# Reading a minibinder interface on an MpsC domain, swap by swap

The surface this binder covers is a stretch of strands bordered by loops and a helical segment, where aromatic and aliphatic side chains lie among lysines and arginines. It belongs to the Na+-translocating membrane potential-generating system MpsC domain-containing protein from Jeotgalibacillus. Every structure here is a model, and every effect on binding is computed from those models rather than measured.

The target, possibly one domain of the full protein: MKKEELRQLEIEISDLIGKSYRTIVNFEKSHVLRTSVINDEKIDFKPVMMNEEERERVREKLLHLNISTLKNRTAIEIDQACLHWQVVMTTDREIFREIGIDQLPDEWGNVFRLLP

The starting minibinder, 93 residues long: SRAQRQRRARLQFLMVELDEALVVLKQKFEDSAEAGDPEVAAQIRDFEREVDSIADKKEALLAKNPSVAEEDALINEVQASKARIQALQRKLR

Predicted complex (target, then binder):
């Protein structure tokens, strides 16, 4: 019997010069929250509410993500990095957090476009 | 190469910016005086298809180890799409 269930996924990317984009999908509250920072101005978007059908479609799209693909993804020359990222995955049993510089796999970057 | 990694990281970041611009457009449309206008709704659906097409091009391009020119052309396409989306954002009341 499968007991583990994705409760929340958070992904953030930043150029460290003044822009960042953060998205949180919360399956318990059925919403997507987005926050952007542009030129040090924080912009909170309106929450996007999902009905049950949308929520489960989103869950299915995210089901195949494997947090282990994010390990050891820091660029050697940090002062030349173009992208910092963080992913926090919350399940029924654990919270996984990975951070990195550059080398974000495309499937994780695509999370931003898979959400309503 | 270092330059290639920088272009790919930039492209990845620009794609996120494009996605977010479309979200803003959709939210402004729902709150605007134009809410329910079928011509604006059609333009938004056109942008949705355009963004999906760009994302598909990016995936296909990166799978084949693209040239600098191919990567730059896609970057320009992303930036042009974003600019048009933002222009529509500014027109909504």
């Amino acid at each position: 019997m499968k007991k583990e269930e994705l409760r929340q996924l958070e992904i953030e990317i930043s150029d460290l010069i003044g822009k960042s984009y953060r998205t949180i999908v919360n399956f318990e509250k059925s919403h997507v929250l987005r926050t952007s920072v542009i030129n040090d101005e924080k912009i909170d978007f309106k929450p996007v509410m999902m009905n049950e059908e949308e929520r489960e479609r989103v869950r299915e799209k995210l089901l195949h993500l494997n947090i282990s693909t994010l390990k050891n993804r820091t660029a050697i020359e940090i002062d030349q990095a173009c992208l910092h990222w963080q992913v926090v995955m919350t399940t029924d049993r654990e919270i996984f957090r990975e951070i990195g510089i550059d080398q974000l796999p495309d499937e994780w970057g695509n999370v931003f476009r898979l959400l309503p | 190469s270092r330059a290639q990694r920088q272009r790919r990281a930039r492209l990845q970041f620009l794609m996120v910016e494009l996605d977010e611009a479309l979200v803003v457009l959709k939210q402004k449309f729902e709150d605007s005086a134009e809410a329910g206008d079928p011509e604006v709704a059609a333009q938004i659906r056109d942008f949705e298809r355009e963004v999906d097409s760009i994302a598909d091009k990016k995936e296909a391009l990166l799978a084949k180890n693209p040239s600098v020119a191919e990567e730059d052309a896609l970057i320009n396409e992303v930036q042009a799409s974003k600019a048009r989306i933002q222009a529509l954002q500014r027109k909504l009341r």

The binder lays its first helix across target Tyr21, Arg34 and Phe45, while its second helix approaches target Arg113. Each variant makes one swap in the parent, meaning the best design so far.

## E17L

What happens when Glu17, on the binder's first helix, becomes leucine?

Prediction: E17L scores below the parent and is set aside. Glutamate forms a salt bridge with target Lys19, and it both hydrogen-bonds to target Tyr21 and rests against it. Leucine only leans on Lys19. Nearby, binder Asp19 and Glu20 pick up the vacated polar partners but give up contacts with target Arg113 and Arg34, respectively. The likely lesson is that this site suits a carboxylate, which can serve an amine and a hydroxyl together.

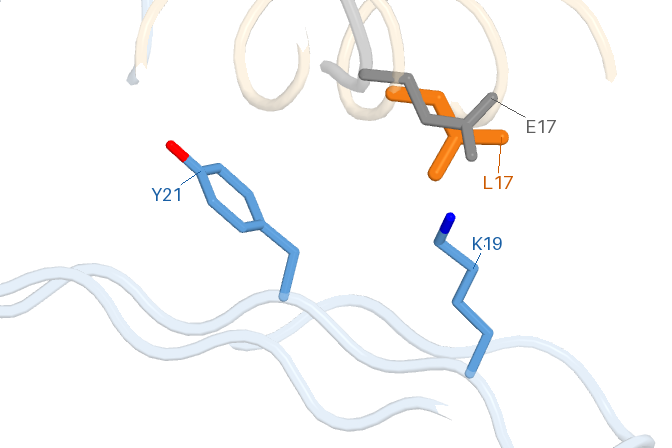
E17L, with the old side chain in gray, the new one in orange, and target Lys19 and Tyr21 in blue. Each close-up shows one of several predicted models, with close polar atoms joined by dashes; the text follows the consensus of the predictions, so the two can differ.

## D52S

Does it matter if Asp52, on the binder's second helix, shrinks to a neutral serine?

Prediction: D52S scores about level with the parent, which stays. The salt bridge to target Arg113 disappears, and serine finds no lasting partner. Exposed ion pairs often contribute little because water competes for both charges, and that may apply here.

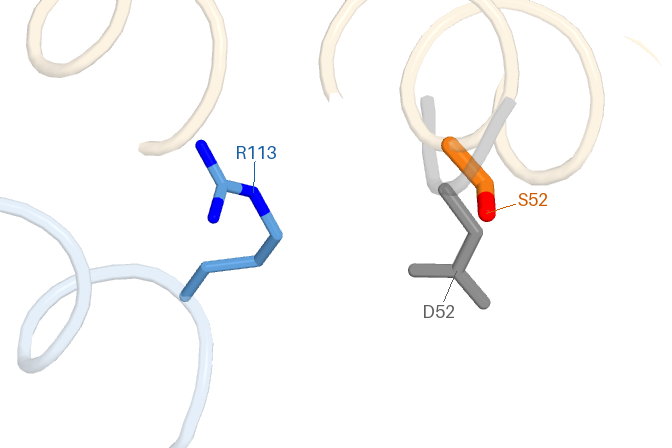
D52S beside target Arg113.

## Q6F

What does an aromatic ring do in place of Gln6, early in the binder's first helix?

Prediction: Q6F is computed to be neutral and is not kept. Glutamine lies against target Cys82, and phenylalanine extends that contact along the loop to Gln80 and Ala81. Covering more of this loop brings no evident benefit.

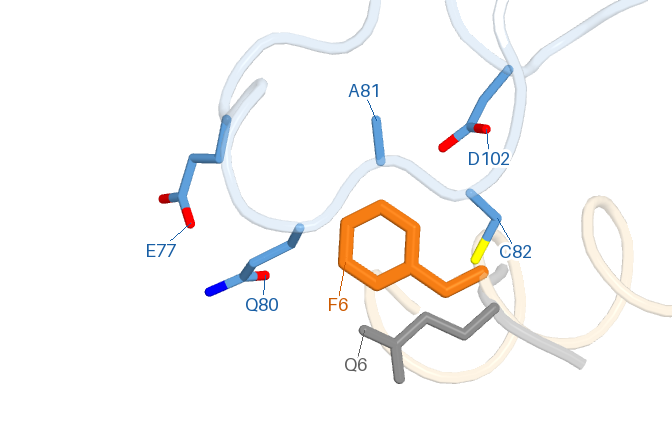
Q6F with target Gln80, Ala81 and Cys82.

## V23D

Binder Val23, on the first helix, sits beside target Arg34. How does an aspartate fare there?

Prediction: V23D is a predicted loss, so valine stays. Valine nestles against target Arg34 and Phe45. Aspartate still meets Phe45 and forms a salt bridge with Arg34, while binder Glu20 loses its own bridge to that arginine. Plausibly, stripping water from a charge beside an aromatic ring costs more than the new pairing returns.

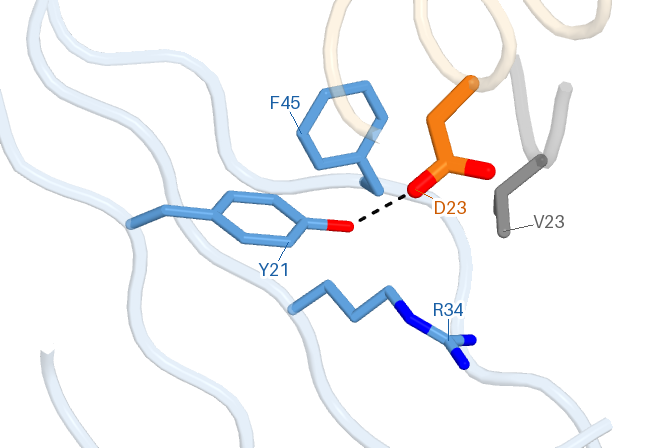
V23D among target Tyr21, Arg34 and Phe45.

## D52K

What if the charge at binder position 52 is reversed?

Prediction: D52K makes no appreciable difference in silico, and the parent stands. Lysine gives up the salt bridge to target Arg113 and makes no steady contact of its own. As with serine, binder Val23 also slips off target Phe45. Both variants suggest that the Asp52 bridge is dispensable.

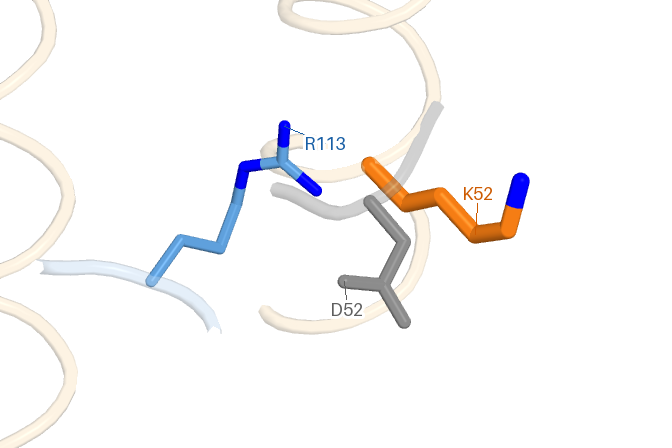
D52K near target Arg113.

## V24G

Suppose binder Val24, on the first helix, loses its side chain altogether. What follows?

Prediction: V24G outperforms the parent in silico and becomes the new parent. Valine presses on target Phe45, whereas glycine only grazes it. Elsewhere, binder Ala9 gains contact with target Leu83 and Gln103, and binder Asp19 pairs with target Arg113, while the bridge from binder Lys58 to target Asp106 goes. Glycine usually destabilizes a helix, and the local contact does not explain the gain. Removing bulk may let the helix settle differently.

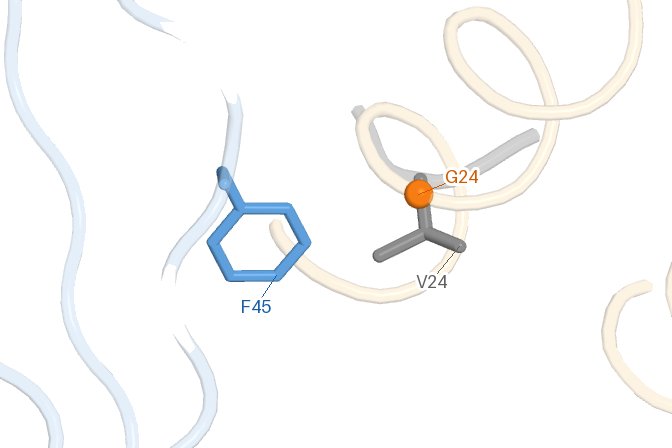
V24G next to target Phe45.

## Q6H

With Gly24 carried forward, how does histidine compare with binder Gln6?

Prediction: Q6H roughly ties with the parent, so glutamine remains. In this parent, Gln6 hydrogen-bonds to the backbone of target Gln80 and touches Cys82. Histidine, also a hydrogen-bond donor, reproduces both contacts.

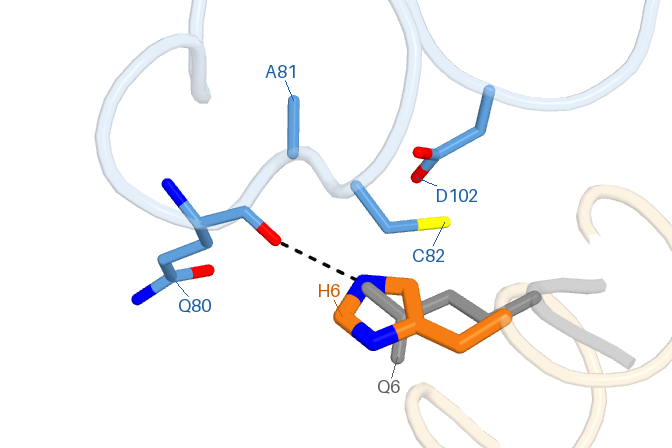
Q6H with target Gln80, Ala81, Cys82 and Asp102.

## V23D alongside Gly24

How does aspartate at binder position 23 behave now that its neighbor is glycine?

Prediction: V23D is again computed to be unfavorable and is dropped. It trades valine's packing against target Arg34 and Phe45 for a salt bridge to Arg34. The earlier Asp23 variant keeps its Phe45 contact and also underperforms, so losing that contact cannot be the whole reason. A preference for a nonpolar side chain fits both results.

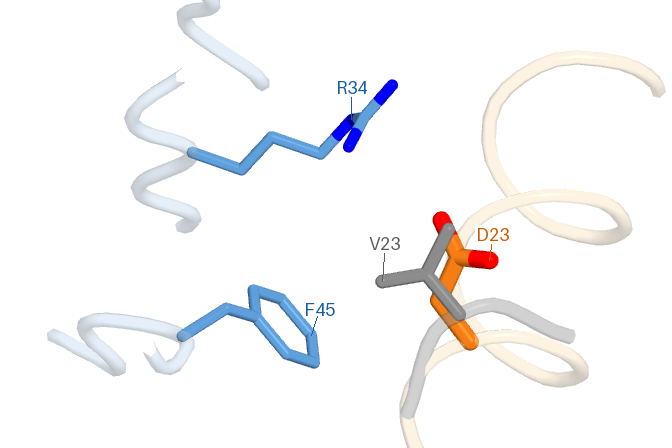
V23D with target Arg34 and Phe45.

## R2M

What comes of replacing Arg2, at the tip of the binder's first helix, with methionine?

Prediction: R2M brings neither a predicted gain nor a loss and is not adopted. Arginine has no stable target partner in this parent. Methionine settles against target Gln80, and far along the helix binder Glu30 pairs with target Lys46, without a net effect.

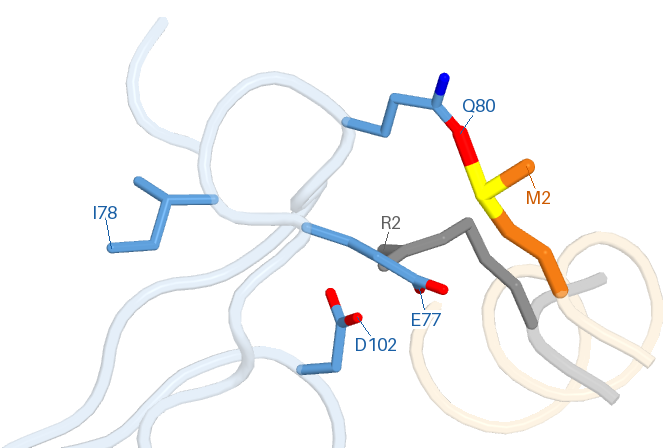
R2M near target Glu77, Ile78, Gln80 and Asp102.

## D31I

Toward the other end of that helix, what if binder Asp31 becomes isoleucine?

Prediction: D31I is on a par with the parent by the score, and aspartate stays. Its salt bridge to target Lys46 is lost, and isoleucine holds on to nothing in the target. Binder Glu30 takes over Lys46, while binder Asp56 and Glu59 replace Asp19 at target Arg113. Neighboring acids appear able to cover for one another.

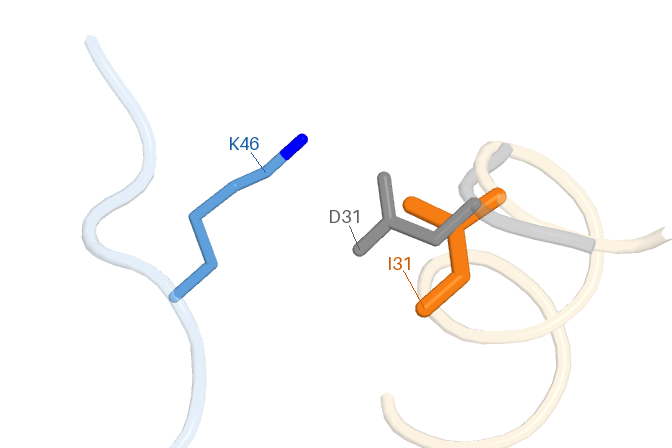
D31I beside target Lys46.

## E30V

And what if the adjacent binder residue, Glu30, becomes valine?

Prediction: E30V leaves the computed result essentially unchanged and is not carried forward. Glutamate only brushes target Lys46, and valine has no persistent contact. With binder Asp31 still available to that lysine, there seems little to lose.

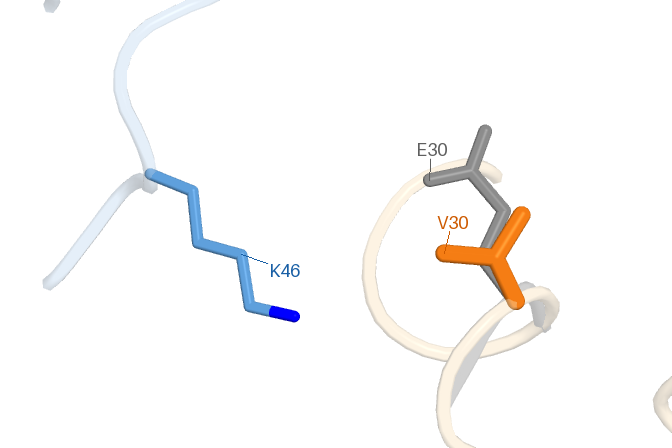
E30V near target Lys46.

## E20F

Binder Glu20 faces the target's strands from the first helix. What does phenylalanine do in its place?

Prediction: E20F is a predicted gain and joins V24G in the parent. Glutamate lies against target Tyr21, Arg34 and Phe45 and hydrogen-bonds to Ser36. Phenylalanine keeps the packing partners and forgoes the hydrogen bond. Aromatic rings and an arginine's flat charged group are good company for a phenyl ring, which probably also avoids the cost of partly burying an acid.

Contacts shift elsewhere too. Target Arg113 exchanges binder Asp19 and Asp52 for Asp56, and binder Ala9 leaves target Leu83.

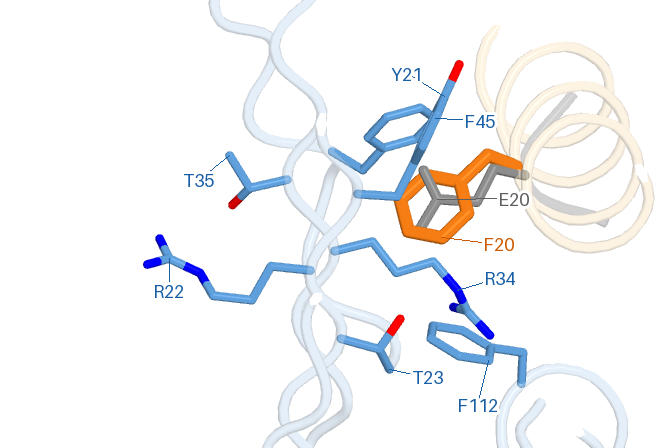
E20F amid target residues including Tyr21, Arg34, Phe45 and Phe112.

## R8A

In the parent carrying Phe20, what is the effect of trimming first-helix Arg8 to alanine?

Prediction: R8A scores much like the parent, which is retained. The binder's arginine scarcely reaches target Gln103, while alanine sits against it, as binder Gln12 now does too. The long, charged side chain seems to add little at this edge of the interface.

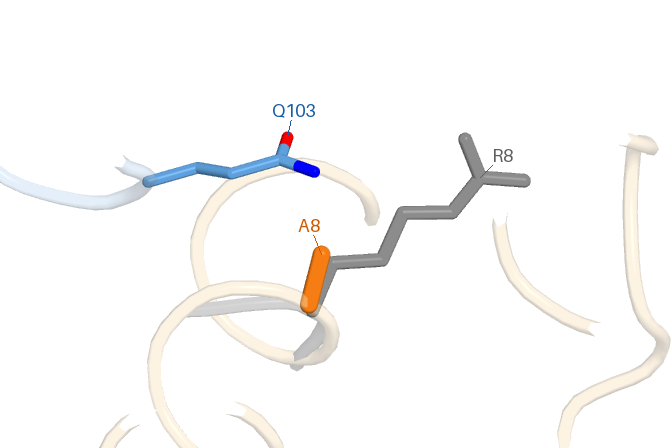
R8A beside target Gln103.

## V16L

How does the interface respond when binder Val16, midway along the first helix, grows to leucine?

Prediction: V16L is neutral in silico, so valine remains. Valine touches target Tyr21 and Phe112, and leucine reaches Ile13 as well. Meanwhile binder Phe20 gains contact with target Thr35, and binder Phe13 loses target Ser14. This nonpolar patch apparently accommodates either size.

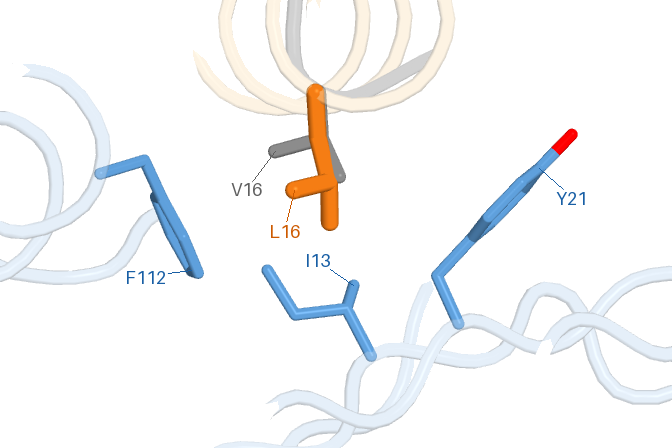
V16L among target Ile13, Tyr21 and Phe112.

## Q6R

What does a positive charge do at binder position 6?

Prediction: Q6R scores about even with the parent and is left behind. Arginine preserves glutamine's hydrogen bond to the backbone of target Gln80 and its contact with Cys82, and adds packing against Gln80. Phenylalanine, histidine and arginine all perform like glutamine, which suggests a permissive position.

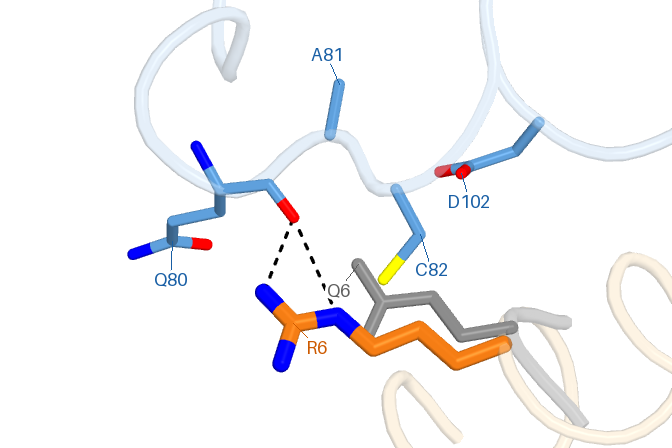
Q6R alongside target Gln80, Ala81, Cys82 and Asp102.

## R10L

Binder Arg10, on the first helix, lies near target Leu83. What happens if it becomes a leucine too?

Prediction: R10L produces no clear computed change, and arginine stays. Both side chains merely skim Leu83. Matching a neighbor's chemistry presumably counts for little when the two hardly meet.

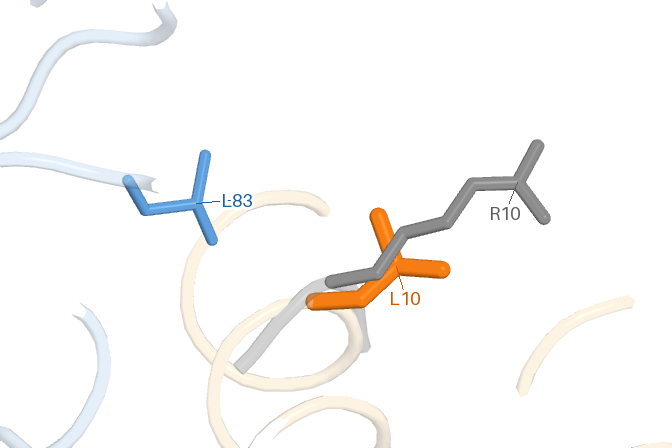
R10L near target Leu83.

## D52Y

How does a large aromatic side chain fare at binder position 52?

Prediction: D52Y is comparable to the parent by the score and is not taken up. Aspartate makes only glancing contact with target Arg113 in this parent, and tyrosine finds no settled place on the target. Like serine and lysine, it suggests that this position contributes little.

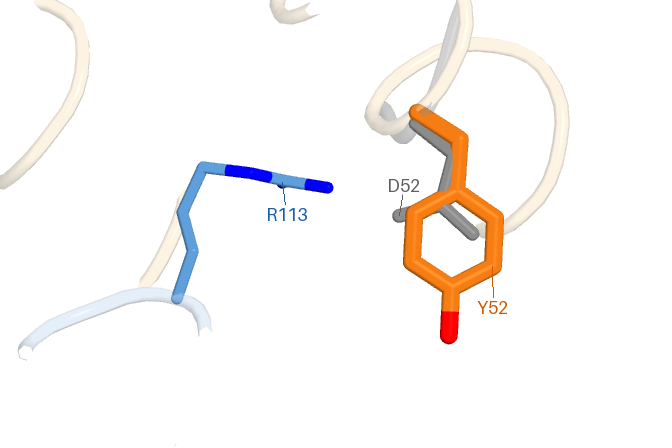
D52Y with target Arg113.

## F20Y

What does adding a hydroxyl to binder Phe20 change?

Prediction: F20Y performs about as well as the parent in silico, so phenylalanine is kept. Tyrosine retains the contacts with target Tyr21, Arg34 and Phe45, touches Ser36, and hydrogen-bonds to Thr23 and the backbone of Arg22. Those bonds may only repay the ones lost with water. The shared ring seems to be what matters.

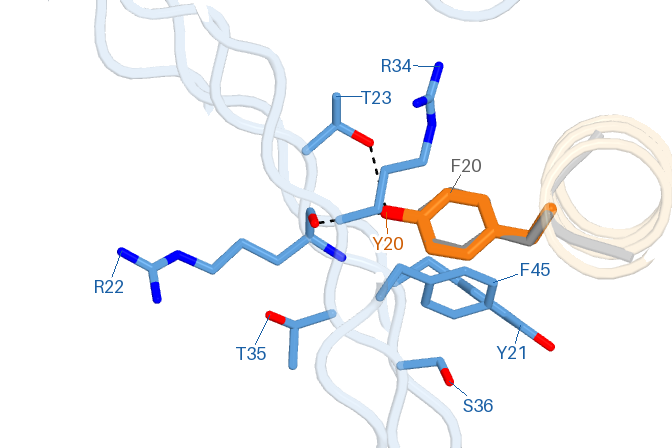
F20Y with target Tyr21, Arg22, Thr23, Arg34, Ser36 and Phe45.

## Q27Y

Binder Gln27, on the first helix, also borders target Phe45. How does tyrosine do here?

Prediction: Q27Y is inferior by the score, and glutamine stays. Glutamine rests against target Phe45 and Lys46 and hydrogen-bonds to the Lys46 backbone. Tyrosine touches Lys46 and Val48 but loses both that bond and the Phe45 contact, and the salt bridge from binder Asp31 to Lys46 also breaks. The ring probably cannot fit this loop as the slimmer amide does.

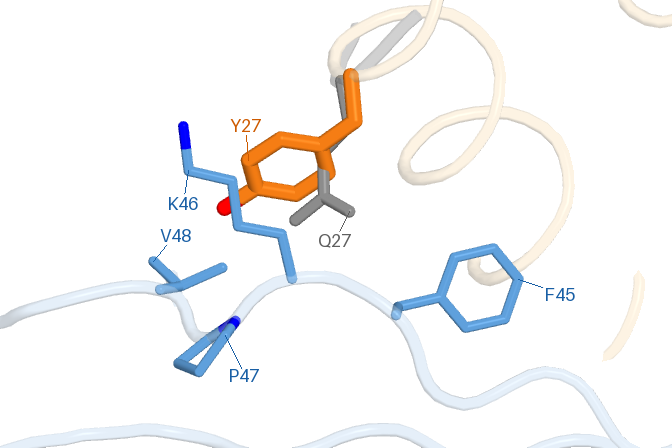
Q27Y beside target Phe45, Lys46, Pro47 and Val48.

## What this target wants from a binder

The best design overall carries V24G and E20F. It scores far above the start, and its interface is modelled with confidence.

Its sequence: SRAQRQRRARLQFLMVELDFALVGLKQKFEDSAEAGDPEVAAQIRDFEREVDSIADKKEALLAKNPSVAEEDALINEVQASKARIQALQRKLR

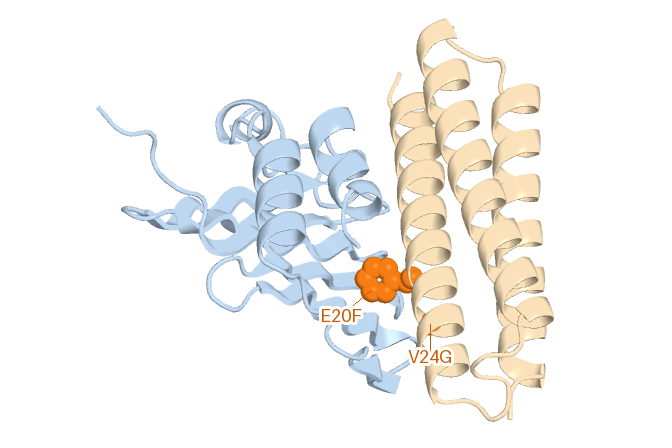
The final complex, with the target in pale blue, the binder in pale orange, and the changes from the start, E20F and V24G, as orange spheres.

The binder's first helix carries most of the modelled interface. The predictions favor an aromatic ring at binder position 20, either phenylalanine or tyrosine, against target Tyr21, Arg34 and Phe45. Beside it they favor nonpolar valine at 23, and glycine over valine at 24. Binder position 16 accepts valine or leucine against target Tyr21 and Phe112. Binder Phe13 covers a broad patch that includes target Ile13, Tyr21 and Leu83, though no variant tests it.

The polar residues that the predictions favor keeping are binder Glu17, which engages target Lys19 and Tyr21, and binder Gln27, which bonds to the backbone of target Lys46. Binder positions 2, 6, 8, 10, 30, 31 and 52 tolerate the swaps tried, and extra contacts there bring no computed advantage. The choices to avoid, as far as these predictions go, are leucine at binder position 17, tyrosine at 27, and aspartate at 23, even though it forms a salt bridge.